The target is a bacterial winged helix-turn-helix transcriptional regulator.

Target sequence: MPKTRHWKGRDDNSLLLAEKKAGILKALAHPIRITVFEVLANGEKTVGELVDLLGEKNANTSRHLAVMRAAGLVETSKEGLNVHYSIKLPCLIPLLSFLDDGVCKIADEQSKMAELLSAKGAK

Starting minibinder: SREELIRELRRVVRKLARAIERLEALGDDSPQYKFTLDYSKRLLKWLNRVIDNLDRFSDKVLRHIIEVAKIVLSKVREEYEEVIEARSQ

Backbone model:
């Protein structure tokens, strides 16, 4: 078949998908929530364990967890009196790894540009 | 059972590793090839850590992990065939 699928007006689900993707990314768009997700990628944690690891107040940690749970990034299970959090979307783990590399590449390029400008200035 | 889940996870991870090796051996330059290869290798690295730390993951989470691993395996195999098909034209 030719690659003639028409855009706009023929794939109404593409806008809905974009909105869902944006919701997921928005839920990660906070340093605390990125840290929580990466911690949970290494195994389930209780709220108390996350509070200890983050050095945040319990109420603040719980607020961030609620945002992540509502967006489907994490899920809960109850074991006795404790609630355990775990990742629900492991497909996002390589994405965060790409972001790590991206941050490093941007910083490295800035350092190389500064070195280049210093060398040219000395000429 | 948990034992069955662990056997399934190990099997899918082995298949994914082999599929990644086959794809990498092609050595294509297309952006889709490079992305698929890099993404799948990063996921495989994490999957190996999961296998090395199984006591930290519940059956429910292992089922999610297996589901994602199977999807990525399928995508790696599809990319392999797309590269092969493109080279035959």
């Amino acid at each position: 078949m030719p690659k003639t699928r028409h855009w706009k007006g023929r794939d109404d689900n593409s806008l809905l998908l974009a909105e869902k993707k944006a919701g997921i990314l928005k839920a990660l768009a906070h340093p605390i929530r990125i840290t929580v997700f990466e911690v949970l990628a290494n195994g389930e944690k209780t709220v108390g364990e996350l509070v200890d690891l983050l050095g945040e107040k319990n109420a603040n940690t719980s607020r961030h967890l609620a945002v992540m749970r509502a967006a489907g990034l994490v899920e809960t299970s109850k074991e006795g009196l404790n609630v355990h959090y775990s990742i629900k979307l492991p497909c996002l783990i390589p994405l965060l790894s790409f972001l790590d590399d991206g941050v490093c590449k941007i910083a490295d390029e800035q350092s190389k540009m500064a070195e280049l400008l210093s060398a040219k200035g000395a000429k | 059972s948990r034992e069955e889940l662990i056997r399934e996870l190990r099997r899918v991870v082995r298949k994914l590793a082999r599929a990644i090796e086959r794809l990498e051996a092609l050595g294509d330059d297309s952006p889709q090839y490079k992305f698929t290869l890099d993404y799948s290798k990063r996921l495989l690295k994490w999957l190996n850590r999961v296998i090395d730390n199984l006591d930290r993951f519940s059956d429910k989470v292992l089922r999610h992990i297996i589901e994602v691993a199977k999807i990525v395996l399928s995508k790696v195999r599809e990319e392999y065939e797309e590269v092969i098909e493109a080279r035959s034209q």

All structures and binding outcomes here are computer predictions, judged by a model's score for the interface rather than by experiment.

## Mutant 1: F35W, R56A, F57L, K60Y

This mutant was far inferior to the starting design by the score. In the starting binder, F35 on helix 2 rested against target F98. In the following loop, R56 made a backbone hydrogen bond with target E44, and F57 lay against target N42 and G43. K60, on helix 3, formed a salt bridge with target E75 and a hydrogen bond to the backbone of target T76. Tyrosine cannot supply that charge, but with no reliable pose and four simultaneous mutations, the cause remained open.

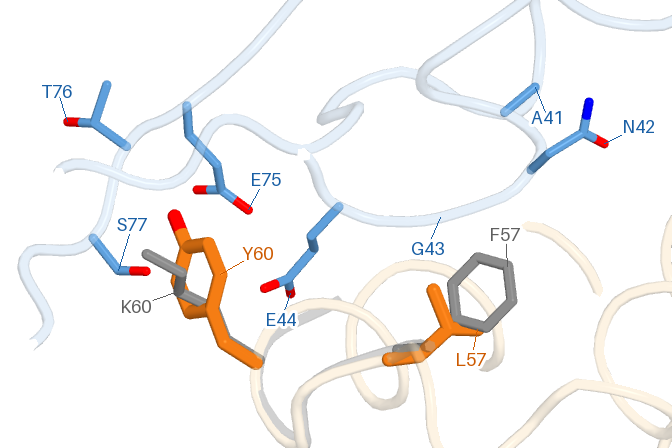
K60Y and F57L laid onto the earlier pose near target N42, G43, E75 and T76, with old side chains in gray, new ones in orange and target residues in blue. Each close-up shows one of several predicted models, with close polar atoms joined by dashes; some don't hold up in repeat predictions, and the text doesn't count them.

## Mutant 2: W46F

By the score, W46F was inferior to the starting design. The tryptophan, on helix 2, had packed against target I87, P90 and I93 while hydrogen bonding to the backbone of target A41. The mutant could not be placed with confidence. Phenylalanine is aromatic but has no hydrogen bond donor in its side chain, so losing the link to A41 was a plausible cause.

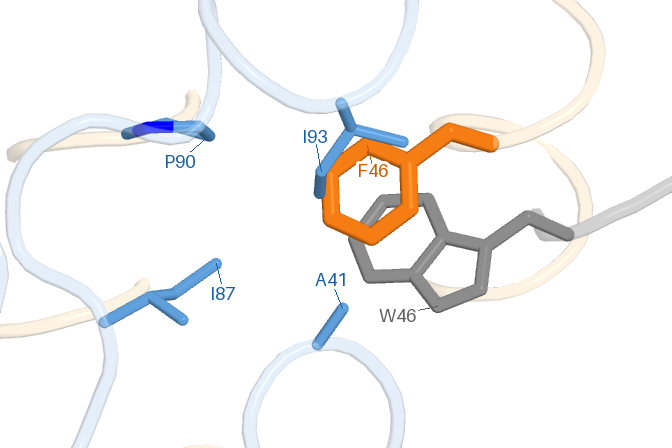
W46F beside target A41, I87, P90 and I93.

## Mutant 3: D38V

D38V also came out inferior by the score. Binder D38 had leaned on target F98, and the valine version gave no dependable pose. A hydrophobic residue might seem a natural partner for that ring, and the contacts did not explain the result. Valine's branched side chain may simply have suited this part of helix 2 poorly.

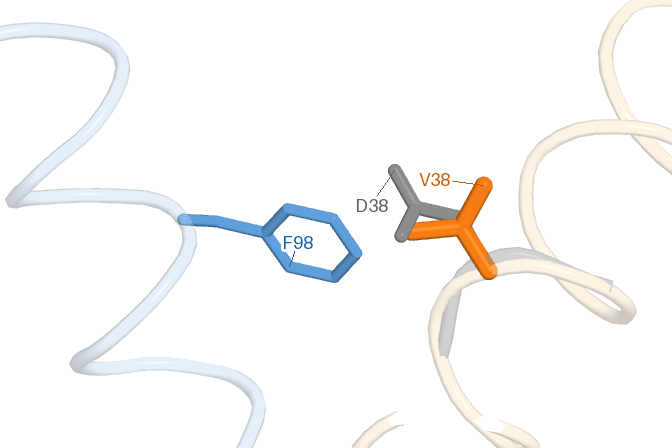
D38V next to target F98.

## Mutant 4: R56N

The score was essentially unchanged by R56N, and the starting design remained the running best. Asparagine kept the loop's backbone hydrogen bond with target E44 and added one to the backbone of target N42. Since the original contact ran through the main chain, the arginine side chain was probably dispensable. The extra bond brought no evident gain.

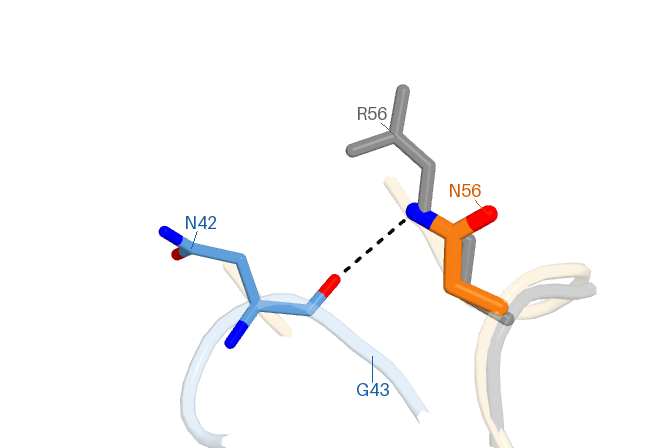
R56N near target N42 and G43.

## Mutant 5: D38Q, Y39A, L43S, R49K

These four helix 2 mutations left the binder far inferior by the score. Y39 had hydrogen bonded to the backbone of target C91 and covered target P94 and F98. Binder D38 had touched F98, L43 had packed on P94, and R49 had hydrogen bonded to target N42. No trustworthy pose emerged. Alanine and serine probably removed much of the nonpolar cover over P94, although no mutation was tested alone here.

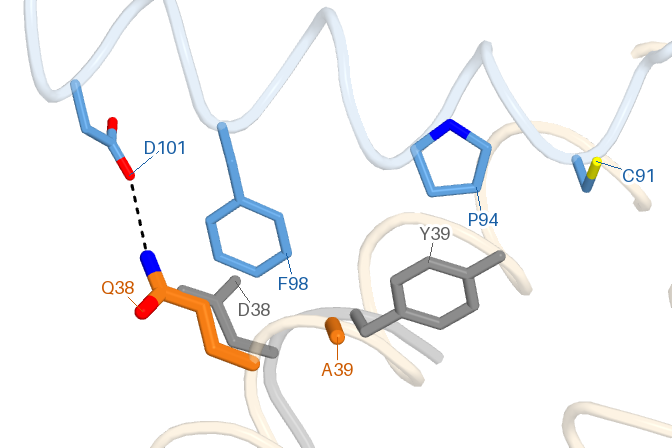
Y39A and D38Q with target C91, P94, F98 and D101.

## Mutant 6: Y39F, R42Y, K60V, I65Y

The score rated this combination far inferior. Binder R42, on helix 2, had lain across target P94, S97 and F98, hydrogen bonding to S97 and pairing with target D101. The mutations removed that charge, the charge of K60 facing target E75, and the Y39 hydroxyl. They also enlarged I65 on helix 3, which had only grazed target P90. Any of these could have contributed, and the model found no convincing pose.

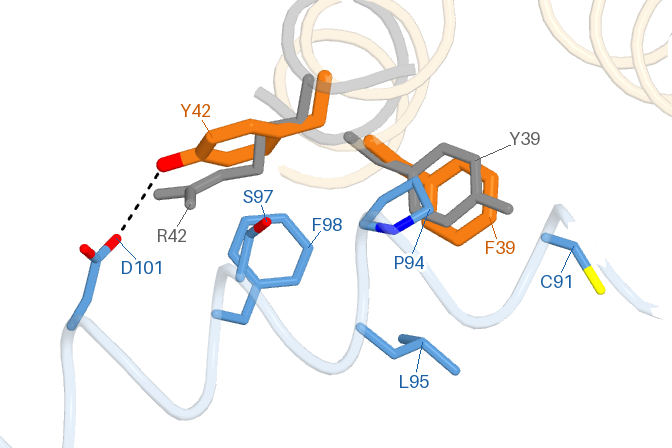
R42Y and Y39F near target C91, P94, S97, F98 and D101.

## Mutant 7: F35Y, R56K, F57N, K60R

This mutant, too, was far inferior by the score. Three swaps were chemically mild, while F57N replaced the ring lying on target N42 and G43 with a small polar group. That made it a reasonable suspect, but without a reliable pose, an added hydroxyl near target F98 or a bulkier cation at target E75 could not be excluded.

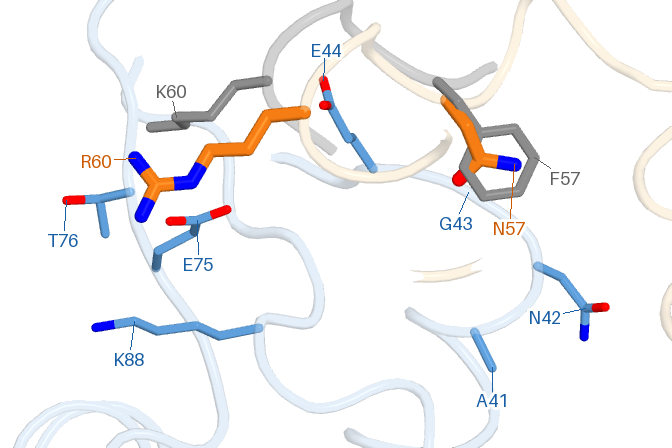
K60R and F57N near target N42, G43, E44, E75 and T76.

## Mutant 8: R42K, S58R, K60I, I65N

Together these mutations were inferior by the score, and the binder's placement became uncertain. Lysine kept the charge of R42 but lacked the flat, branched tip that can engage target S97 and D101 together. S58R replaced a small loop residue hydrogen bonded to target E44, K60I removed the charge facing target E75, and I65N put a polar group near target P90. Their separate effects were unknown.

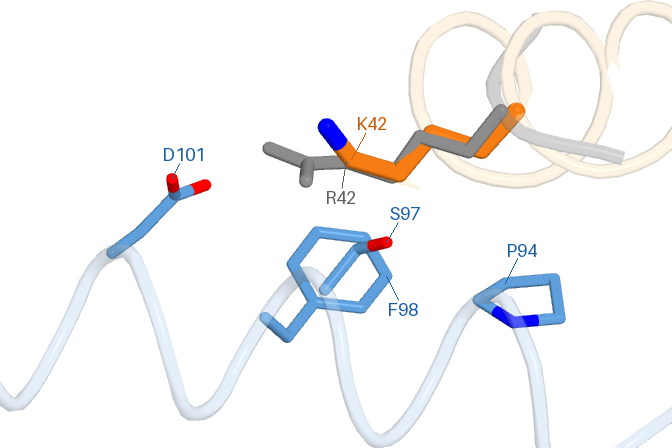
R42K beside target P94, S97, F98 and D101.

## Mutant 9: I65V

I65V was superior by the score and became the running best. Valine, like isoleucine, only brushed target P90. Elsewhere, binder H64 gained packing against target E75, while binder R49 lost its hydrogen bond to target N42. The shorter side chain may have let helix 3 settle differently, though the contacts offered no clear explanation.

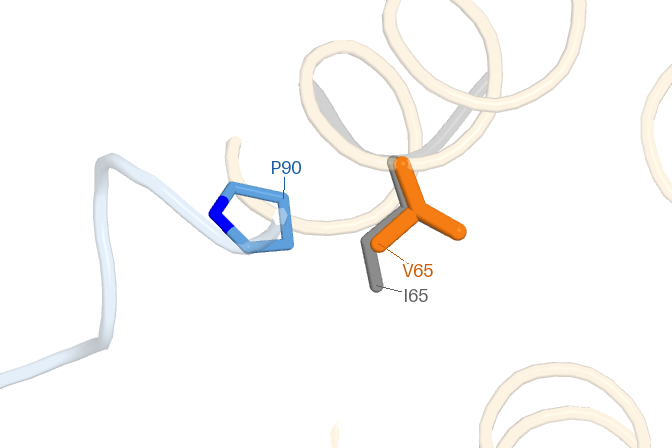
I65V next to target P90.

## Mutant 10: W46Y

Added to the I65V design, W46Y proved superior by the score and was carried forward. Tyrosine kept the hydrogen bond to the backbone of target A41 and the packing on target I93, and traded contact with target P90 for packing on A41. Binder V65 now packed against P90, and R49 regained its bond to target N42.

Tryptophan and tyrosine can both donate a hydrogen bond, whereas phenylalanine cannot. The three results suggested that this site favors an aromatic donor, with the slimmer ring perhaps allowing a closer fit.

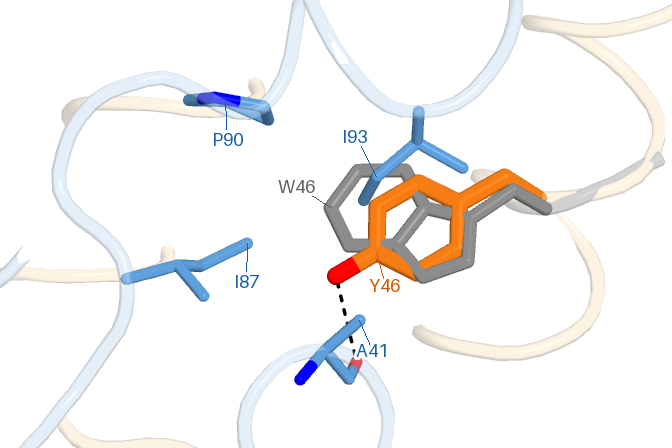
W46Y among target A41, I87, P90 and I93.

## Mutant 11: Q32F

Q32F was level with the running best by the score and was not kept. Neither residue at this helix 2 position made lasting contact with the target, so the new ring apparently had nothing to pack against.

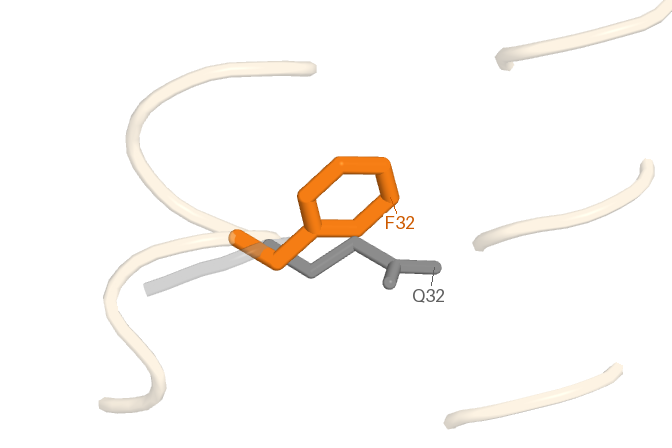
Q32F, with no target residue close enough to be drawn.

## Mutant 12: F35I, Y39K, Y46L, F57T

Against the running best, this set was far inferior by the score. It removed four aromatic side chains: F35 and Y39 from the target's P94 to F98 stretch, and Y46 and F57 from around target A41. The hydroxyls able to reach the backbones of target C91 and A41 went with them. No credible pose remained, plausibly because both patches were disrupted at once.

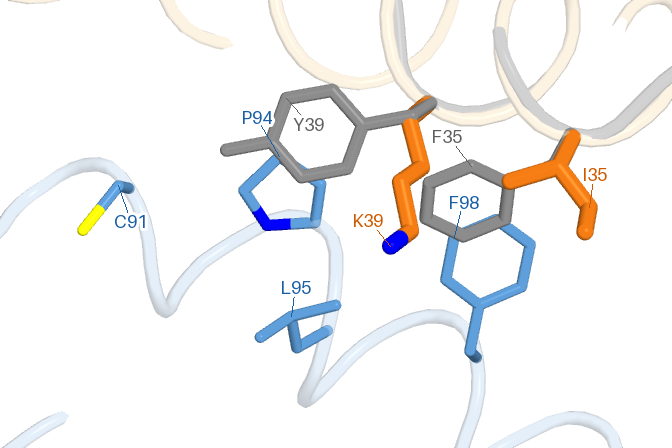
Y39K and F35I laid onto the earlier pose near target C91, P94, L95 and F98.

## Mutant 13: A86E

A86E made no real difference to the score, so the running best stood. This position, near the end of binder helix 3, had no persistent target contact as alanine or glutamate, which probably explained why the charge was tolerated.

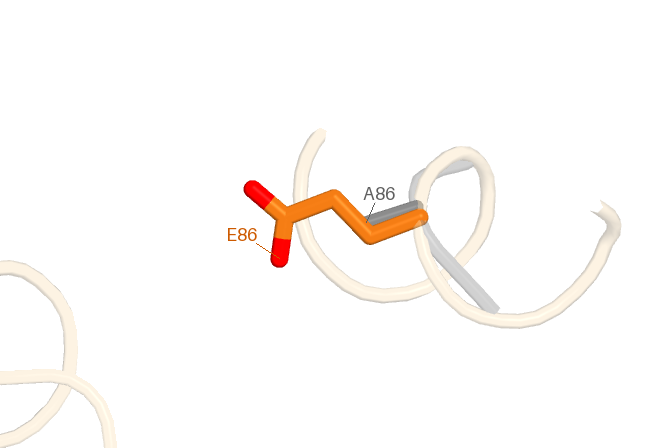
A86E, with no target residue within drawing range.

## Mutant 14: R49Q

With R49Q, the score stayed about the same, and the mutation was not retained. Arginine had hydrogen bonded to target N42, whereas glutamine made no stable contact. That bond therefore seemed to contribute little, consistent with I65V improving the score despite losing it.

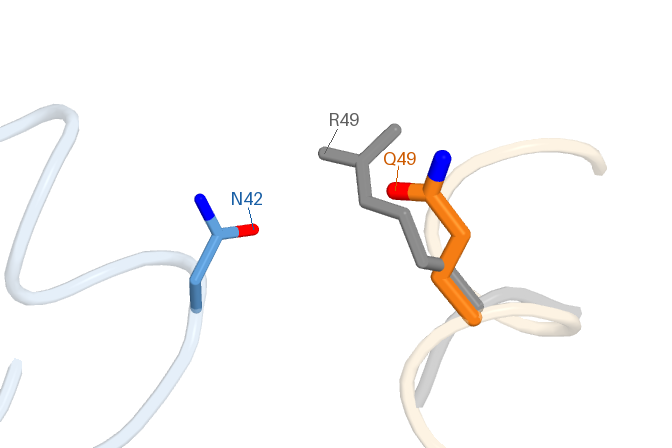
R49Q near target N42.

## Mutant 15: F35L

F35L was inferior to the running best by the score. Leucine still packed on target F98, so the contact survived while its chemistry changed. A broad aromatic ring probably matched F98 better than a smaller aliphatic side chain did.

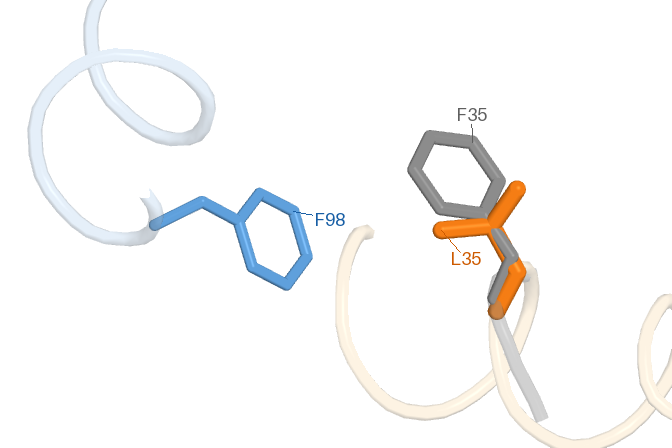
F35L against target F98.

## Mutant 16: F35Y, Y39A, S58D, V68L

The score placed this mutant far below the running best, with no secure pose. Y39A removed the ring and hydroxyl facing target C91 and P94, and F35Y added a hydroxyl near target F98. S58D put a negative charge beside target E44. V68L enlarged a helix 3 residue already packed against target P90 and C91. Lost packing, repulsion and crowding were all possible, and could not be separated.

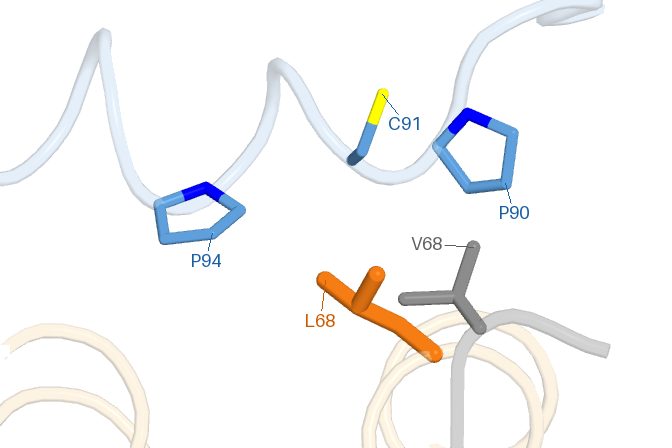
V68L beside target P90, C91 and P94.

## Mutant 17: L43R

L43R alone was enough to make the binder far inferior by the score. Leucine had packed on target P94, and the arginine mutant could not be docked reliably. A long, charged side chain was probably hard to accommodate against this nonpolar surface.

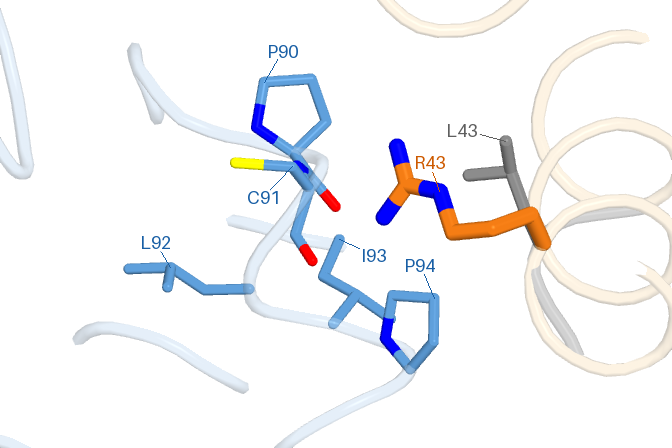
L43R laid onto the earlier pose near target P90, C91, I93 and P94.

## Mutant 18: S30D, V61T, V76A, A86E

This combination was superior by the score and became the running best. Binder positions 30, in a loop, and 76 and 86, on helix 3, had no sustained target contact before or after. V61 had lightly touched target E44, S86 and I87, and threonine touched only the last two. Binder H64 lost its packing on target E75.

The contacts did not account for the gain. A86E had been neutral alone, but no single mutation could be credited.

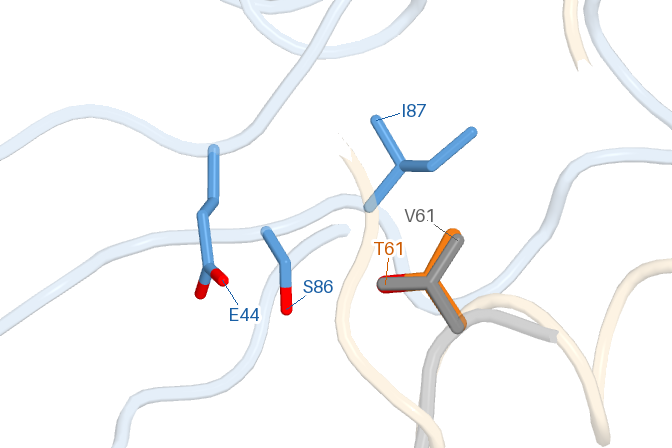
V61T near target E44, S86 and I87.

## Mutant 19: Y39K

By the score, Y39K was far inferior to the running best and was dropped. Tyrosine had hydrogen bonded to the backbone of target C91 and packed on target P94 and F98, while lysine merely skimmed F98. A new hydrogen bond from binder T61 to target S86 did not compensate. This single mutation suggested that the tyrosine was a major anchor, in keeping with the poor showing of every combination that replaced it.

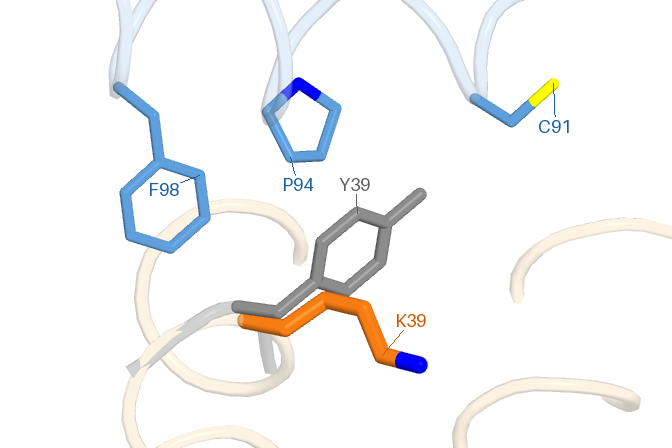
Y39K with target C91, P94 and F98.

## What the target wants

The best design overall was mutant 18, carrying S30D, W46Y, V61T, I65V, V76A and A86E. It was far superior to the start by the score, with a confidently predicted interface.

Final sequence: SREELIRELRRVVRKLARAIERLEALGDDDPQYKFTLDYSKRLLKYLNRVIDNLDRFSDKTLRHVIEVAKIVLSKAREEYEEVIEERSQ

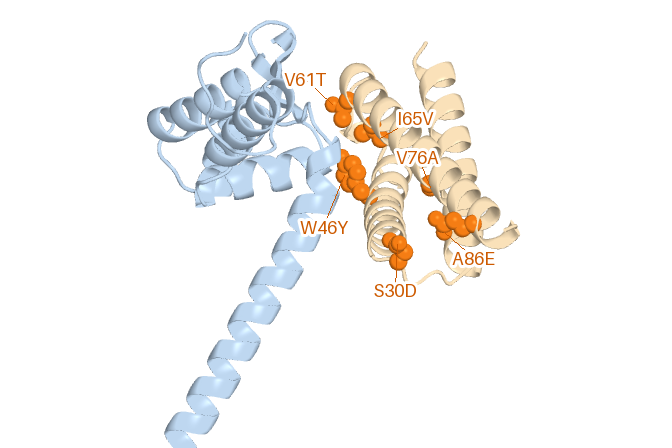
The final complex, with the target in pale blue, the binder in pale orange and side chains that differ from the start as orange spheres.

The predictions favored a binder whose helix 2 covered the target's nonpolar surface from P90 to F98. Single mutations supported phenylalanine at binder position 35, tyrosine at 39, leucine at 43 and aspartate over valine at 38. Position 46 favored an aromatic side chain able to hydrogen bond to the backbone of target A41, with tyrosine best among those tried. On helix 3, valine was preferred to isoleucine at 65, beside target P90.

The modelled interface also used binder R42 against target S97 and D101, F57 against target A41 to G43, K60 and H64 at target E75, and V68 on target P90 and C91. These looked worth keeping, though none was mutated alone. Binder positions 32, 49, 56 and 86 tolerated the single mutations tried.

The predictions argued against putting positive charges at 39 or 43, swapping the ring at 35 for leucine, removing the hydrogen bond donor at 46, or replacing several close interface contacts at once.